The target was small ribosomal subunit protein bS6, with this sequence: MKSIEKNYEIMVILEKENALAKNGAFFDNFNKLLNSADGKALKESFWGERKFSYPIRKLEKGVYTVIEFECPPAKIKAIEGKLKLEKGVVRYMISQRSKGKSQK

The starting binder was a nanobody, numbered here sequentially along its chain: QVQLVESGGGLVQAGGSLRLSCAVSGRSLSNGTDGWFRQAPGKEREFVAGIISPGNFTYVADSAKGRFTISRDNAKNSVYLQMDSLKPEDTALYYCAARPKSGLLGLVKPEGYDYWGQGTQVTVSS

Modelled complex:
Amino acid sequence: MKSIEKNYEIMVILEKENALAKNGAFFDNFNKLLNSADGKALKESFWGERKFSYPIRKLEKGVYTVIEFECPPAKIKAIEGKLKLEKGVVRYMISQRSKGKSQK
Amino acid sequence: QVQLVESGGGLVQAGGSLRLSCAVSGRSLSNGTDGWFRQAPGKEREFVAGIISPGNFTYVADSAKGRFTISRDNAKNSVYLQMDSLKPEDTALYYCAARPKSGLLGLVKPEGYDYWGQGTQVTVSS
């Protein structure tokens, strides 16, 4: 079956000790979700650890990364549902990206 | 051609310290990811610590947190693992590993790395 895939990006802010403590469990779960949704990760832009301007959930800092991925739009809600349950995720935001012809 | 050569392993008493070195040739440490893994007899290779370049982001596995520190020296093109408060369960063959990709995806998985050294033995006696 031919699925119409869209490009997305997710910005993730992670609490270092919890998100990475289970051998990168968030990233394993995220990859599994993408694969089961007929998607895949395309690119990671790692921003590193940053101090927050204000404490977030009593945390003074977090780890920022942006992952570009593709998947069918119908699967985005399922991905978000799993992300909301991830212990080490402080915040995330998923945005759709456009595929321009000049990308070639 | 990228090559990684570990050194600094040996026999040490529990509670002691060792410093492992990984000399890197064929690539700069200014970009990419470098890590340490270990494999005890009969067990799978497991992540110990990683460092992401550029910057100084480091991550240490739960089993070694507070005891091990990863660092790099760009001038000497080397990656280090300082191991303190060693325990008998730290006994293993330690490998340094590298990849040109910077980031968290695949950081703790052996499959996420392109280059490997031959390993250096660390033995911790009680």
């Amino acid at each position: 079956m031919k699925s119409i895939e869209k490009n997305y990006e997710i910005m993730v802010i992670l609490e270092k000790e919890n998100a990475l403590a289970k051998n990168g469990a968030f990233f394993d779960n995220f990859n599994k979700l993408l694969n089961s949704a007929d998607g895949k990760a395309l690119k990671e832009s790692f921003w590193g650890e940053r101090k927050f301007s204000y404490p977030i959930r009593k945390l003074e800092k977090g780890v920022y990364t942006v992952i570009e991925f593709e998947c069918p739009p119908a699967k985005i809600k399922a991905i978000e549902g799993k992300l909301k349950l991830e212990k080490g995720v402080v915040r995330y935001m998923i945005s759709q990206r456009s595929k321009g012809k000049s990308q070639k | 051609q990228v090559q990684l050569v570990e050194s600094g392993g040996g026999l040490v008493q529990a509670g002691g310290s060792l410093r492992l070195s990984c000399a890197v040739s064929g690539r700069s440490l200014s970009n990419g990811t470098d890590g340490w893994f270990r494999q005890a007899p009969g067990k799978e290779r497991e992540f110990v610590a990683g460092i992401i370049s550029p910057g100084n982001f480091t991550y240490v596995a739960d089993s070694a947190k507070g005891r091990f520190t990863i660092s790099r020296d760009n001038a000497k093109n080397s990656v280090y693992l300082q191991m303190d408060s060693l325990k008998p369960e730290d006994t293993a063959l330690y490998y340094c590993a590298a990849r040109p990709k910077s980031g968290l995806l695949g950081l703790v998985k052996p499959e996420g790395y392109d280059y490997w050294g031959q390993g250096t033995q660390v033995t911790v006696s009680s």

All the structures and shifts in binding below came from computation, and none was measured.

## Round 1: G103Y

The change G103Y, in the binder's CDR3 loop, was predicted to be helpful and became the running best. Gly103 had only grazed the target's Glu44 and Phe46. The tyrosine lay against Lys43 and Glu44 on a target strand and formed a hydrogen bond to the backbone of Glu44. Next door, the binder's Leu104 traded a contact with the target's Thr65 for one with Leu20.

An aromatic ring can rest along the carbon stems of charged side chains, which may have helped here. Replacing glycine also tends to make a loop less flexible, and this round alone could not separate the two effects.

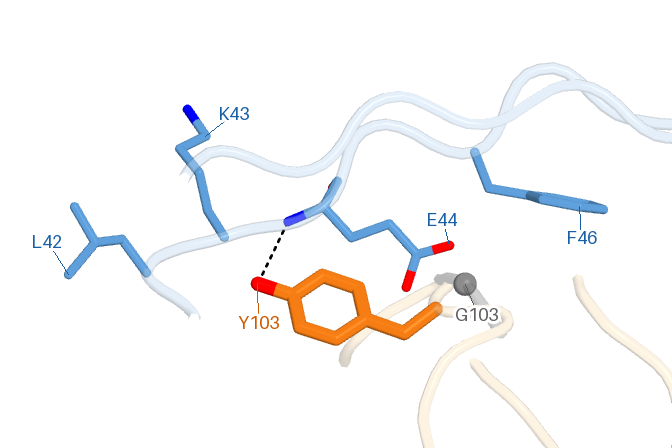
G103Y beside the target's Lys43, Glu44 and Phe46, with the old residue in gray, the new side chain in orange and target residues in blue. Dashes in these pictures mark polar contacts in a single prediction; the text counts only contacts that most of the models share.

## Round 2: L107N

With L107N, also in CDR3, predicted binding was sharply reduced, and the leucine stayed. Leu107 had made only faint contact with the target's Leu20, and the asparagine variant could not be placed reliably on the target, so the contacts did not explain the loss. One possibility is that the hydrophobic leucine supported the shape of the loop in a way that a polar side chain could not.

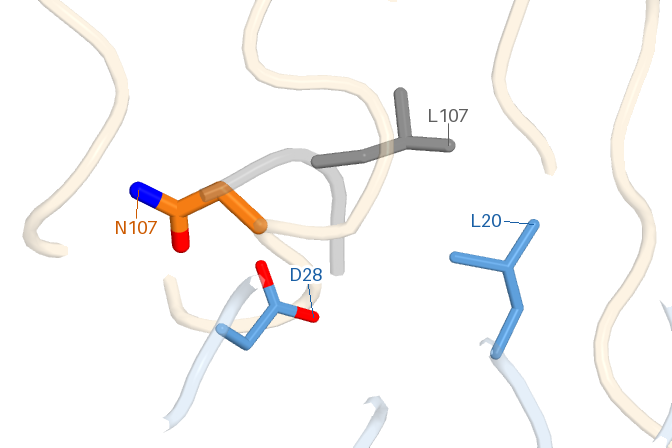
L107N, laid onto the earlier design's pose, with the target's Leu20 and Asp28.

## Round 3: G55Q

In CDR2, G55Q ranked higher than the running best and was carried forward. Gly55 had no consistent contact with the target. Glutamine reached a strand, where it settled against the target's Phe46 and Gly48 and made a hydrogen bond to the backbone of Phe46. A long side chain ending in an amide is well suited to meeting exposed backbone, and it probably helped by putting an idle position to work.

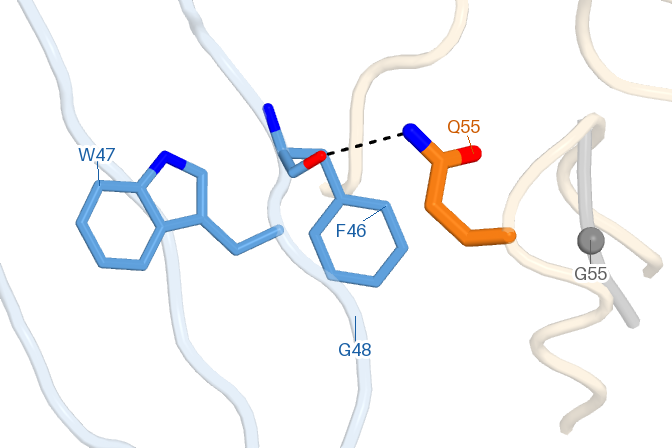
G55Q with the target's Phe46, Trp47 and Gly48.

## Round 4: Y59E

The CDR2 change Y59E was predicted to be harmful and was dropped. Tyr59 had rested against Lys16 and Leu20 in a helical part of the target, whereas glutamate touched only Leu20. The binder's Phe57 also lost contact with the target's Glu49, as did its Lys109 with Asn23.

A negative charge might look like a good partner for Lys16, but no salt bridge to it appeared. The likely cost was the loss of a broad ring, perhaps made worse by putting a charge beside the hydrophobic Leu20.

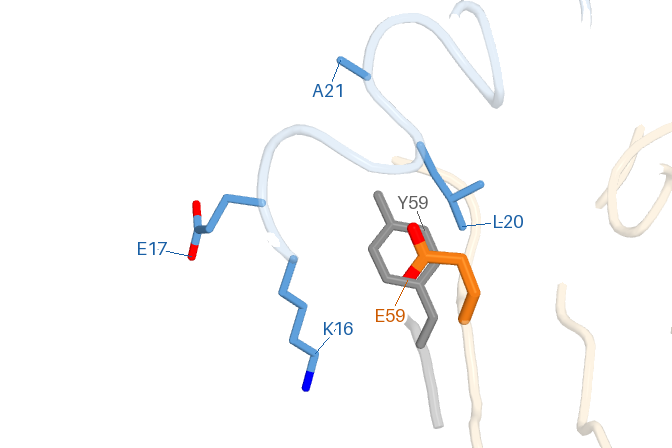
Y59E near the target's Lys16, Glu17, Leu20 and Ala21.

## Round 5: Y59W

At the same position, Y59W left predicted binding essentially unchanged, so the running best kept its tyrosine. Tryptophan preserved the contacts with the target's Lys16 and Leu20 and extended to Glu17. Together with the glutamate result, this suggested that an aromatic face across Lys16 and Leu20 was what counted, and that a larger ring added little.

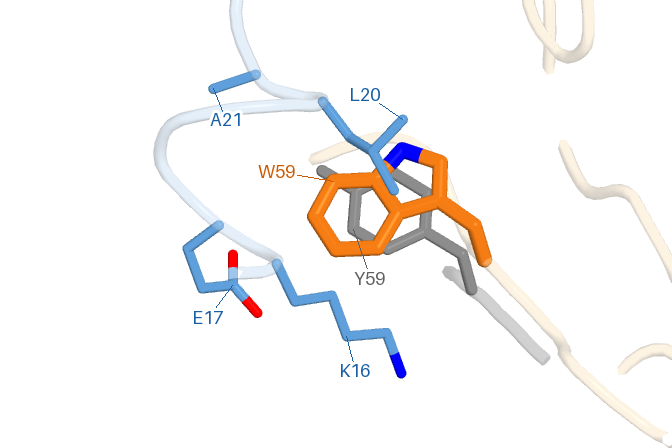
Y59W near the target's Lys16, Glu17, Leu20 and Ala21.

## Round 6: Y103N

Back in CDR3, Y103N was predicted to be harmless, though it brought no gain and was not kept. Asparagine gave up the tyrosine's contact with the target's Lys43 but still touched Glu44 and hydrogen-bonded to it. The binder's Leu104 also regained its contact with the target's Thr65. Since a small polar residue did about as well, the ring seemed unnecessary for the benefit seen in round 1.

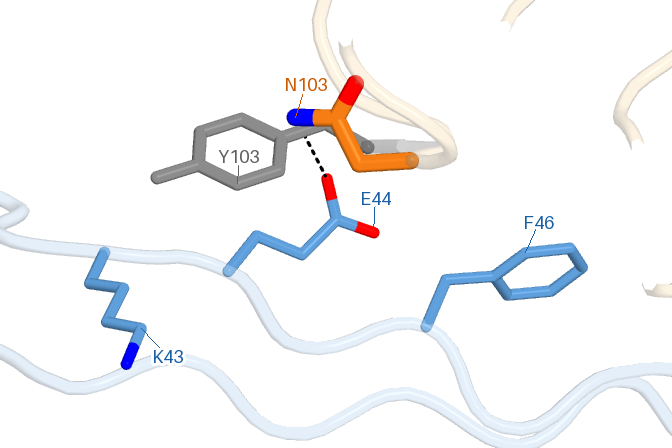
Y103N alongside the target's Lys43, Glu44 and Phe46.

## Round 7: L105W

Predicted binding was improved by the CDR3 change L105W, which joined G103Y/G55Q in the running best. The side chain of Leu105 had been leaning on the target's Phe27. Tryptophan kept that contact and spread to Phe30 and Asn31 on the helix and to Ala41 and Ile67 on the strands, while its backbone hydrogen bond to Glu44 survived.

The large indole ring appeared to fill a mostly hydrophobic space between helix and sheet that leucine had only partly occupied. The gain came despite the loss of a backbone hydrogen bond between the binder's Thr58 and the target's Lys16.

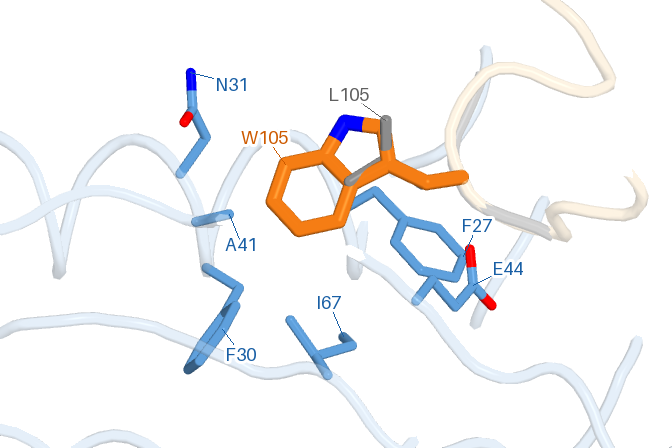
L105W among the target's Phe27, Phe30, Asn31, Ala41, Glu44 and Ile67.

## Round 8: V108I

Further along CDR3, V108I ranked about level with the running best, and valine was retained. Val108 had sat against Asn23 in a target loop, while isoleucine merely brushed Leu20, Ala21 and Lys22. The binder's Lys109 lost its contact and hydrogen bond with Asn23, and its Thr58 recovered the backbone bond to the target's Lys16. Either these shifts balanced out or the contacts with Asn23 were worth little.

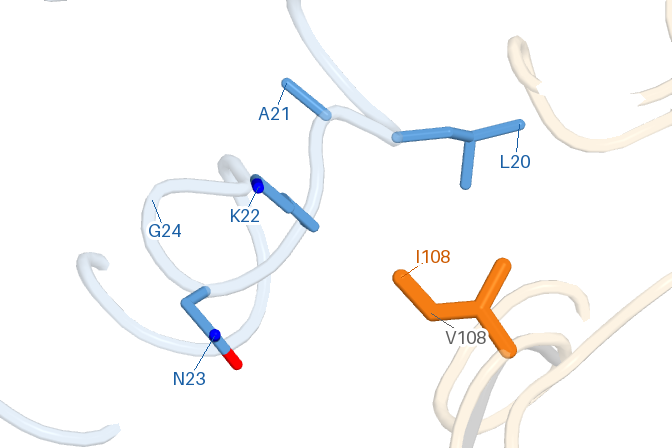
V108I with the target's stretch from Leu20 to Gly24.

## Round 9: I52Y

I52Y, in CDR2, was predicted to be severely damaging and was discarded. Both isoleucine and tyrosine lay against the target's Phe46. Elsewhere, the binder's Tyr59 gained a hydrogen bond to the target's Glu17, and its Tyr103 lost touch with Lys43.

These modest differences did not account for so large a fall. The longer, hydroxyl-tipped ring may have fitted poorly in a space suited to a compact, branched side chain.

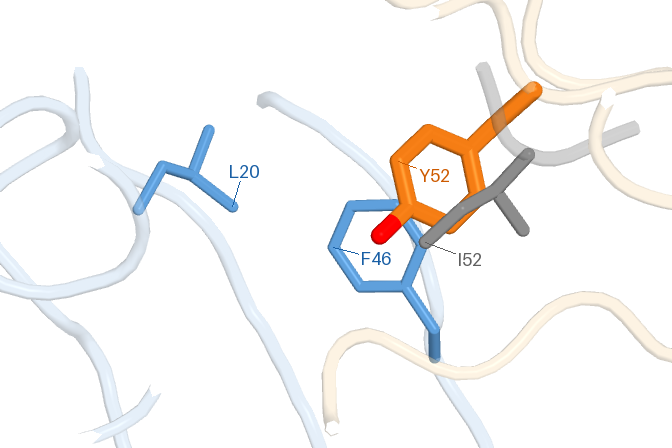
I52Y with the target's Leu20 and Phe46.

## Round 10: W105F

The design carrying W105F in CDR3 ranked lower, so tryptophan remained. Phenylalanine held on to the target's Phe27 and the backbone hydrogen bond to Glu44, but it no longer reached Phe30, Asn31, Ala41 or Ile67. The bond between the binder's Thr58 and the target's Lys16 returned without making up the difference.

Phenylalanine thus made the same contacts as the leucine replaced in round 7. Being aromatic was apparently not enough, and tryptophan's advantage probably lay in its size and reach.

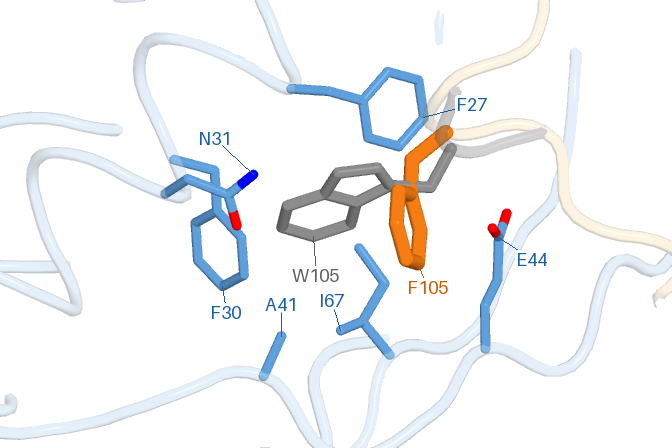
W105F among the target's Phe27, Phe30, Asn31, Ala41, Glu44 and Ile67.

## Round 11: T58L

The CDR2 change T58L was predicted to be tolerated, with no advantage to carry forward. Threonine and leucine each made only glancing contact with the target's Lys16. In the designs where position 58 did bond to Lys16, it was a backbone hydrogen bond, so a greasier side chain probably had little to offer.

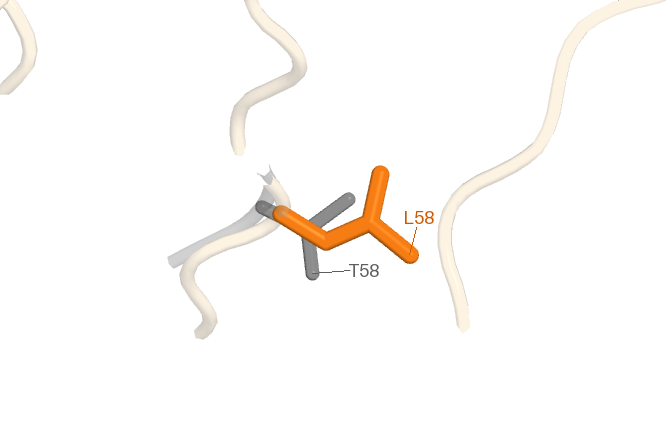
T58L, with no target residue close enough to be drawn.

## Round 12: Y103K

Predicted binding was about the same after Y103K in CDR3, and Tyr103 stayed in the running best. Tyrosine's close contacts with the target's Lys43 and Glu44 disappeared, along with its hydrogen bond, and lysine only skimmed Glu44 and Phe46. Elsewhere, the binder's Thr58 regained its backbone bond to the target's Lys16, and its Tyr59 reached Glu17.

Lysine touched the target as lightly as the original glycine had, yet it matched tyrosine, just as asparagine had. Direct contacts therefore explained this position poorly. A reading that fits all four residues is that having a side chain at all helped to steady the loop.

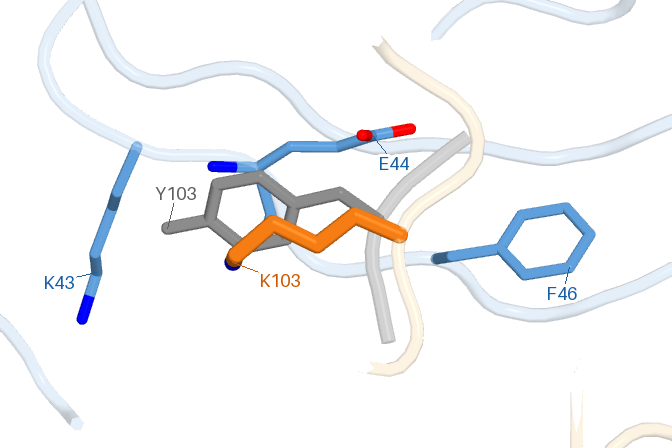
Y103K alongside the target's Lys43, Glu44 and Phe46.

## Round 13: T58H

T58H, in CDR2, ranked neither clearly higher nor lower and was not adopted. Like threonine, histidine scarcely met the target's Lys16. Small polar, aliphatic and aromatic residues had now fared alike here, as would be expected of a side chain at the margin of the interface.

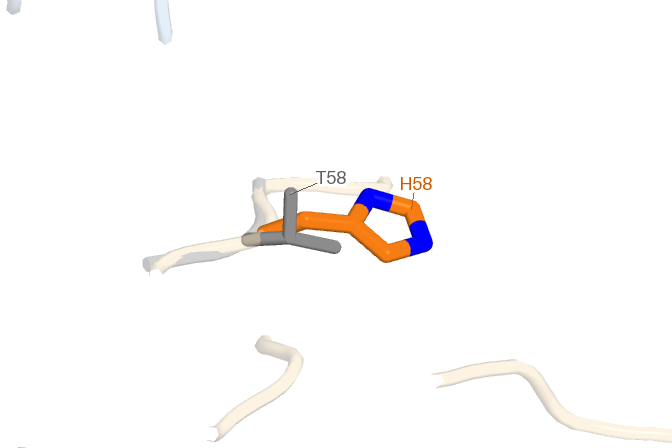
T58H, with no target residue near enough to appear.

## Round 14: L104G

The change L104G, in CDR3, reduced predicted binding, and the running best kept its leucine. Leu104 had nestled among the target's Leu20, Phe27 and Phe46. Glycine preserved the backbone hydrogen bond to Glu44 but none of that hydrophobic contact.

The losses spread to other binder residues: Gln55 parted from the target's Gly48, Tyr103 parted from Lys43, and Lys109 lost its hydrogen bond to the backbone of Asn23. Leucine probably both covered a hydrophobic patch and helped to seat the surrounding loops.

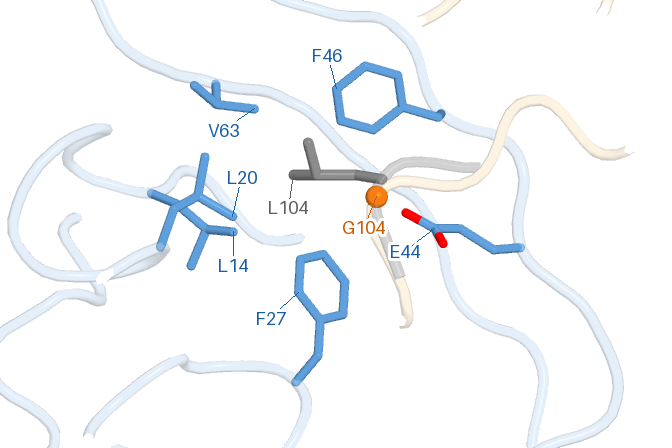
L104G with target residues including Leu20, Phe27, Glu44 and Phe46.

## Round 15: V108T

V108T, in CDR3, was predicted to be neutral and was set aside. Threonine, which is close to valine in shape, kept the contact with the target's Asn23 and added a hydrogen bond to the backbone of Gly24. The bond between the binder's Thr58 and the target's Lys16 reappeared as well. Polar groups must give up bonds to water to pair with each other, which may be why these additions brought no net gain.

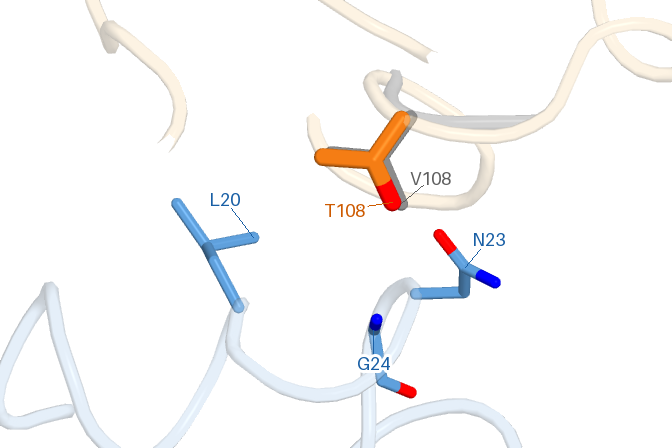
V108T near the target's Leu20, Asn23 and Gly24.

## Round 16: F57Y

With F57Y in CDR2, predicted binding was effectively unchanged, and phenylalanine was retained. Phe57 had touched the target's Lys16, Leu20, Phe46, Glu49 and Val63, of which tyrosine kept only Phe46 and Val63. The binder's Tyr59 also lost contact with Lys16.

In exchange, the binder's Leu107 and Val108 came against Leu20, and its Asp62 no longer sat close to the like charge of the target's Glu17. The gains and losses may have roughly cancelled.

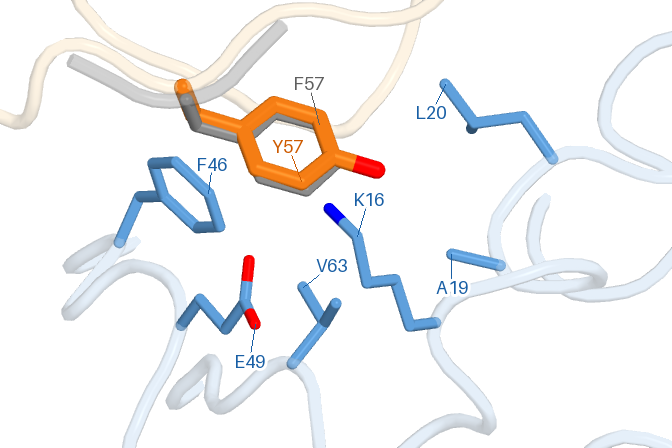
F57Y with target residues including Lys16, Leu20, Phe46, Glu49 and Val63.

## The final design

The best design overall was G55Q/G103Y/L105W, whose predicted binding was greatly improved over the starting nanobody and whose interface was modelled with confidence.

Its sequence was: QVQLVESGGGLVQAGGSLRLSCAVSGRSLSNGTDGWFRQAPGKEREFVAGIISPQNFTYVADSAKGRFTISRDNAKNSVYLQMDSLKPEDTALYYCAARPKSYLWGLVKPEGYDYWGQGTQVTVSS

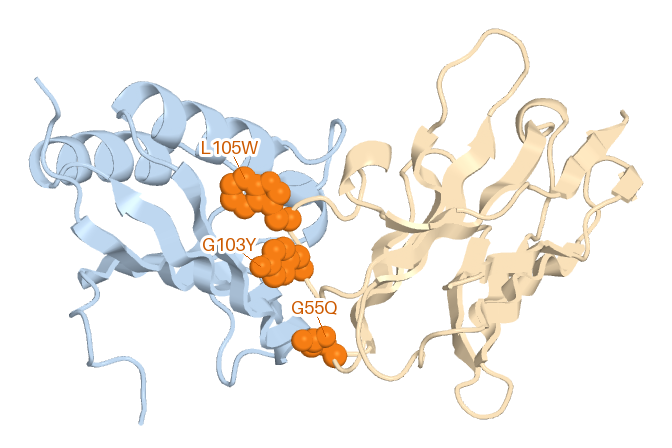
The whole final complex, with the target in pale blue, the binder in pale orange and the side chains of G55Q/G103Y/L105W as orange spheres.

## What this target wants from a binder

The predictions favored a binder that covered the target's hydrophobic surface around Leu20, Phe27 and Phe46. In CDR3, that meant leucine at 104 and tryptophan at 105, both making backbone hydrogen bonds to the target's Glu44, with the tryptophan reaching on to Phe30, Ala41 and Ile67. In CDR2, it meant a compact isoleucine at 52, a glutamine at 55 able to reach the backbone of the target's Phe46, and an aromatic ring at 59 against Lys16 and Leu20. The final model also held salt bridges from the binder's Lys65 and Lys109 to the target's Glu17 and Asp28, respectively, though no round tested them.

Other binder positions were more forgiving. Tyrosine, asparagine and lysine served about equally at 103, as did phenylalanine and tyrosine at 57, and the changes tried at 58 and 108 made little difference. The predictions argued against glycine at 55, 103 or 104, a smaller side chain at 105 and glutamate at 59. They argued most strongly against tyrosine at 52 and asparagine at 107, where leucine was worth keeping even though it hardly met the target.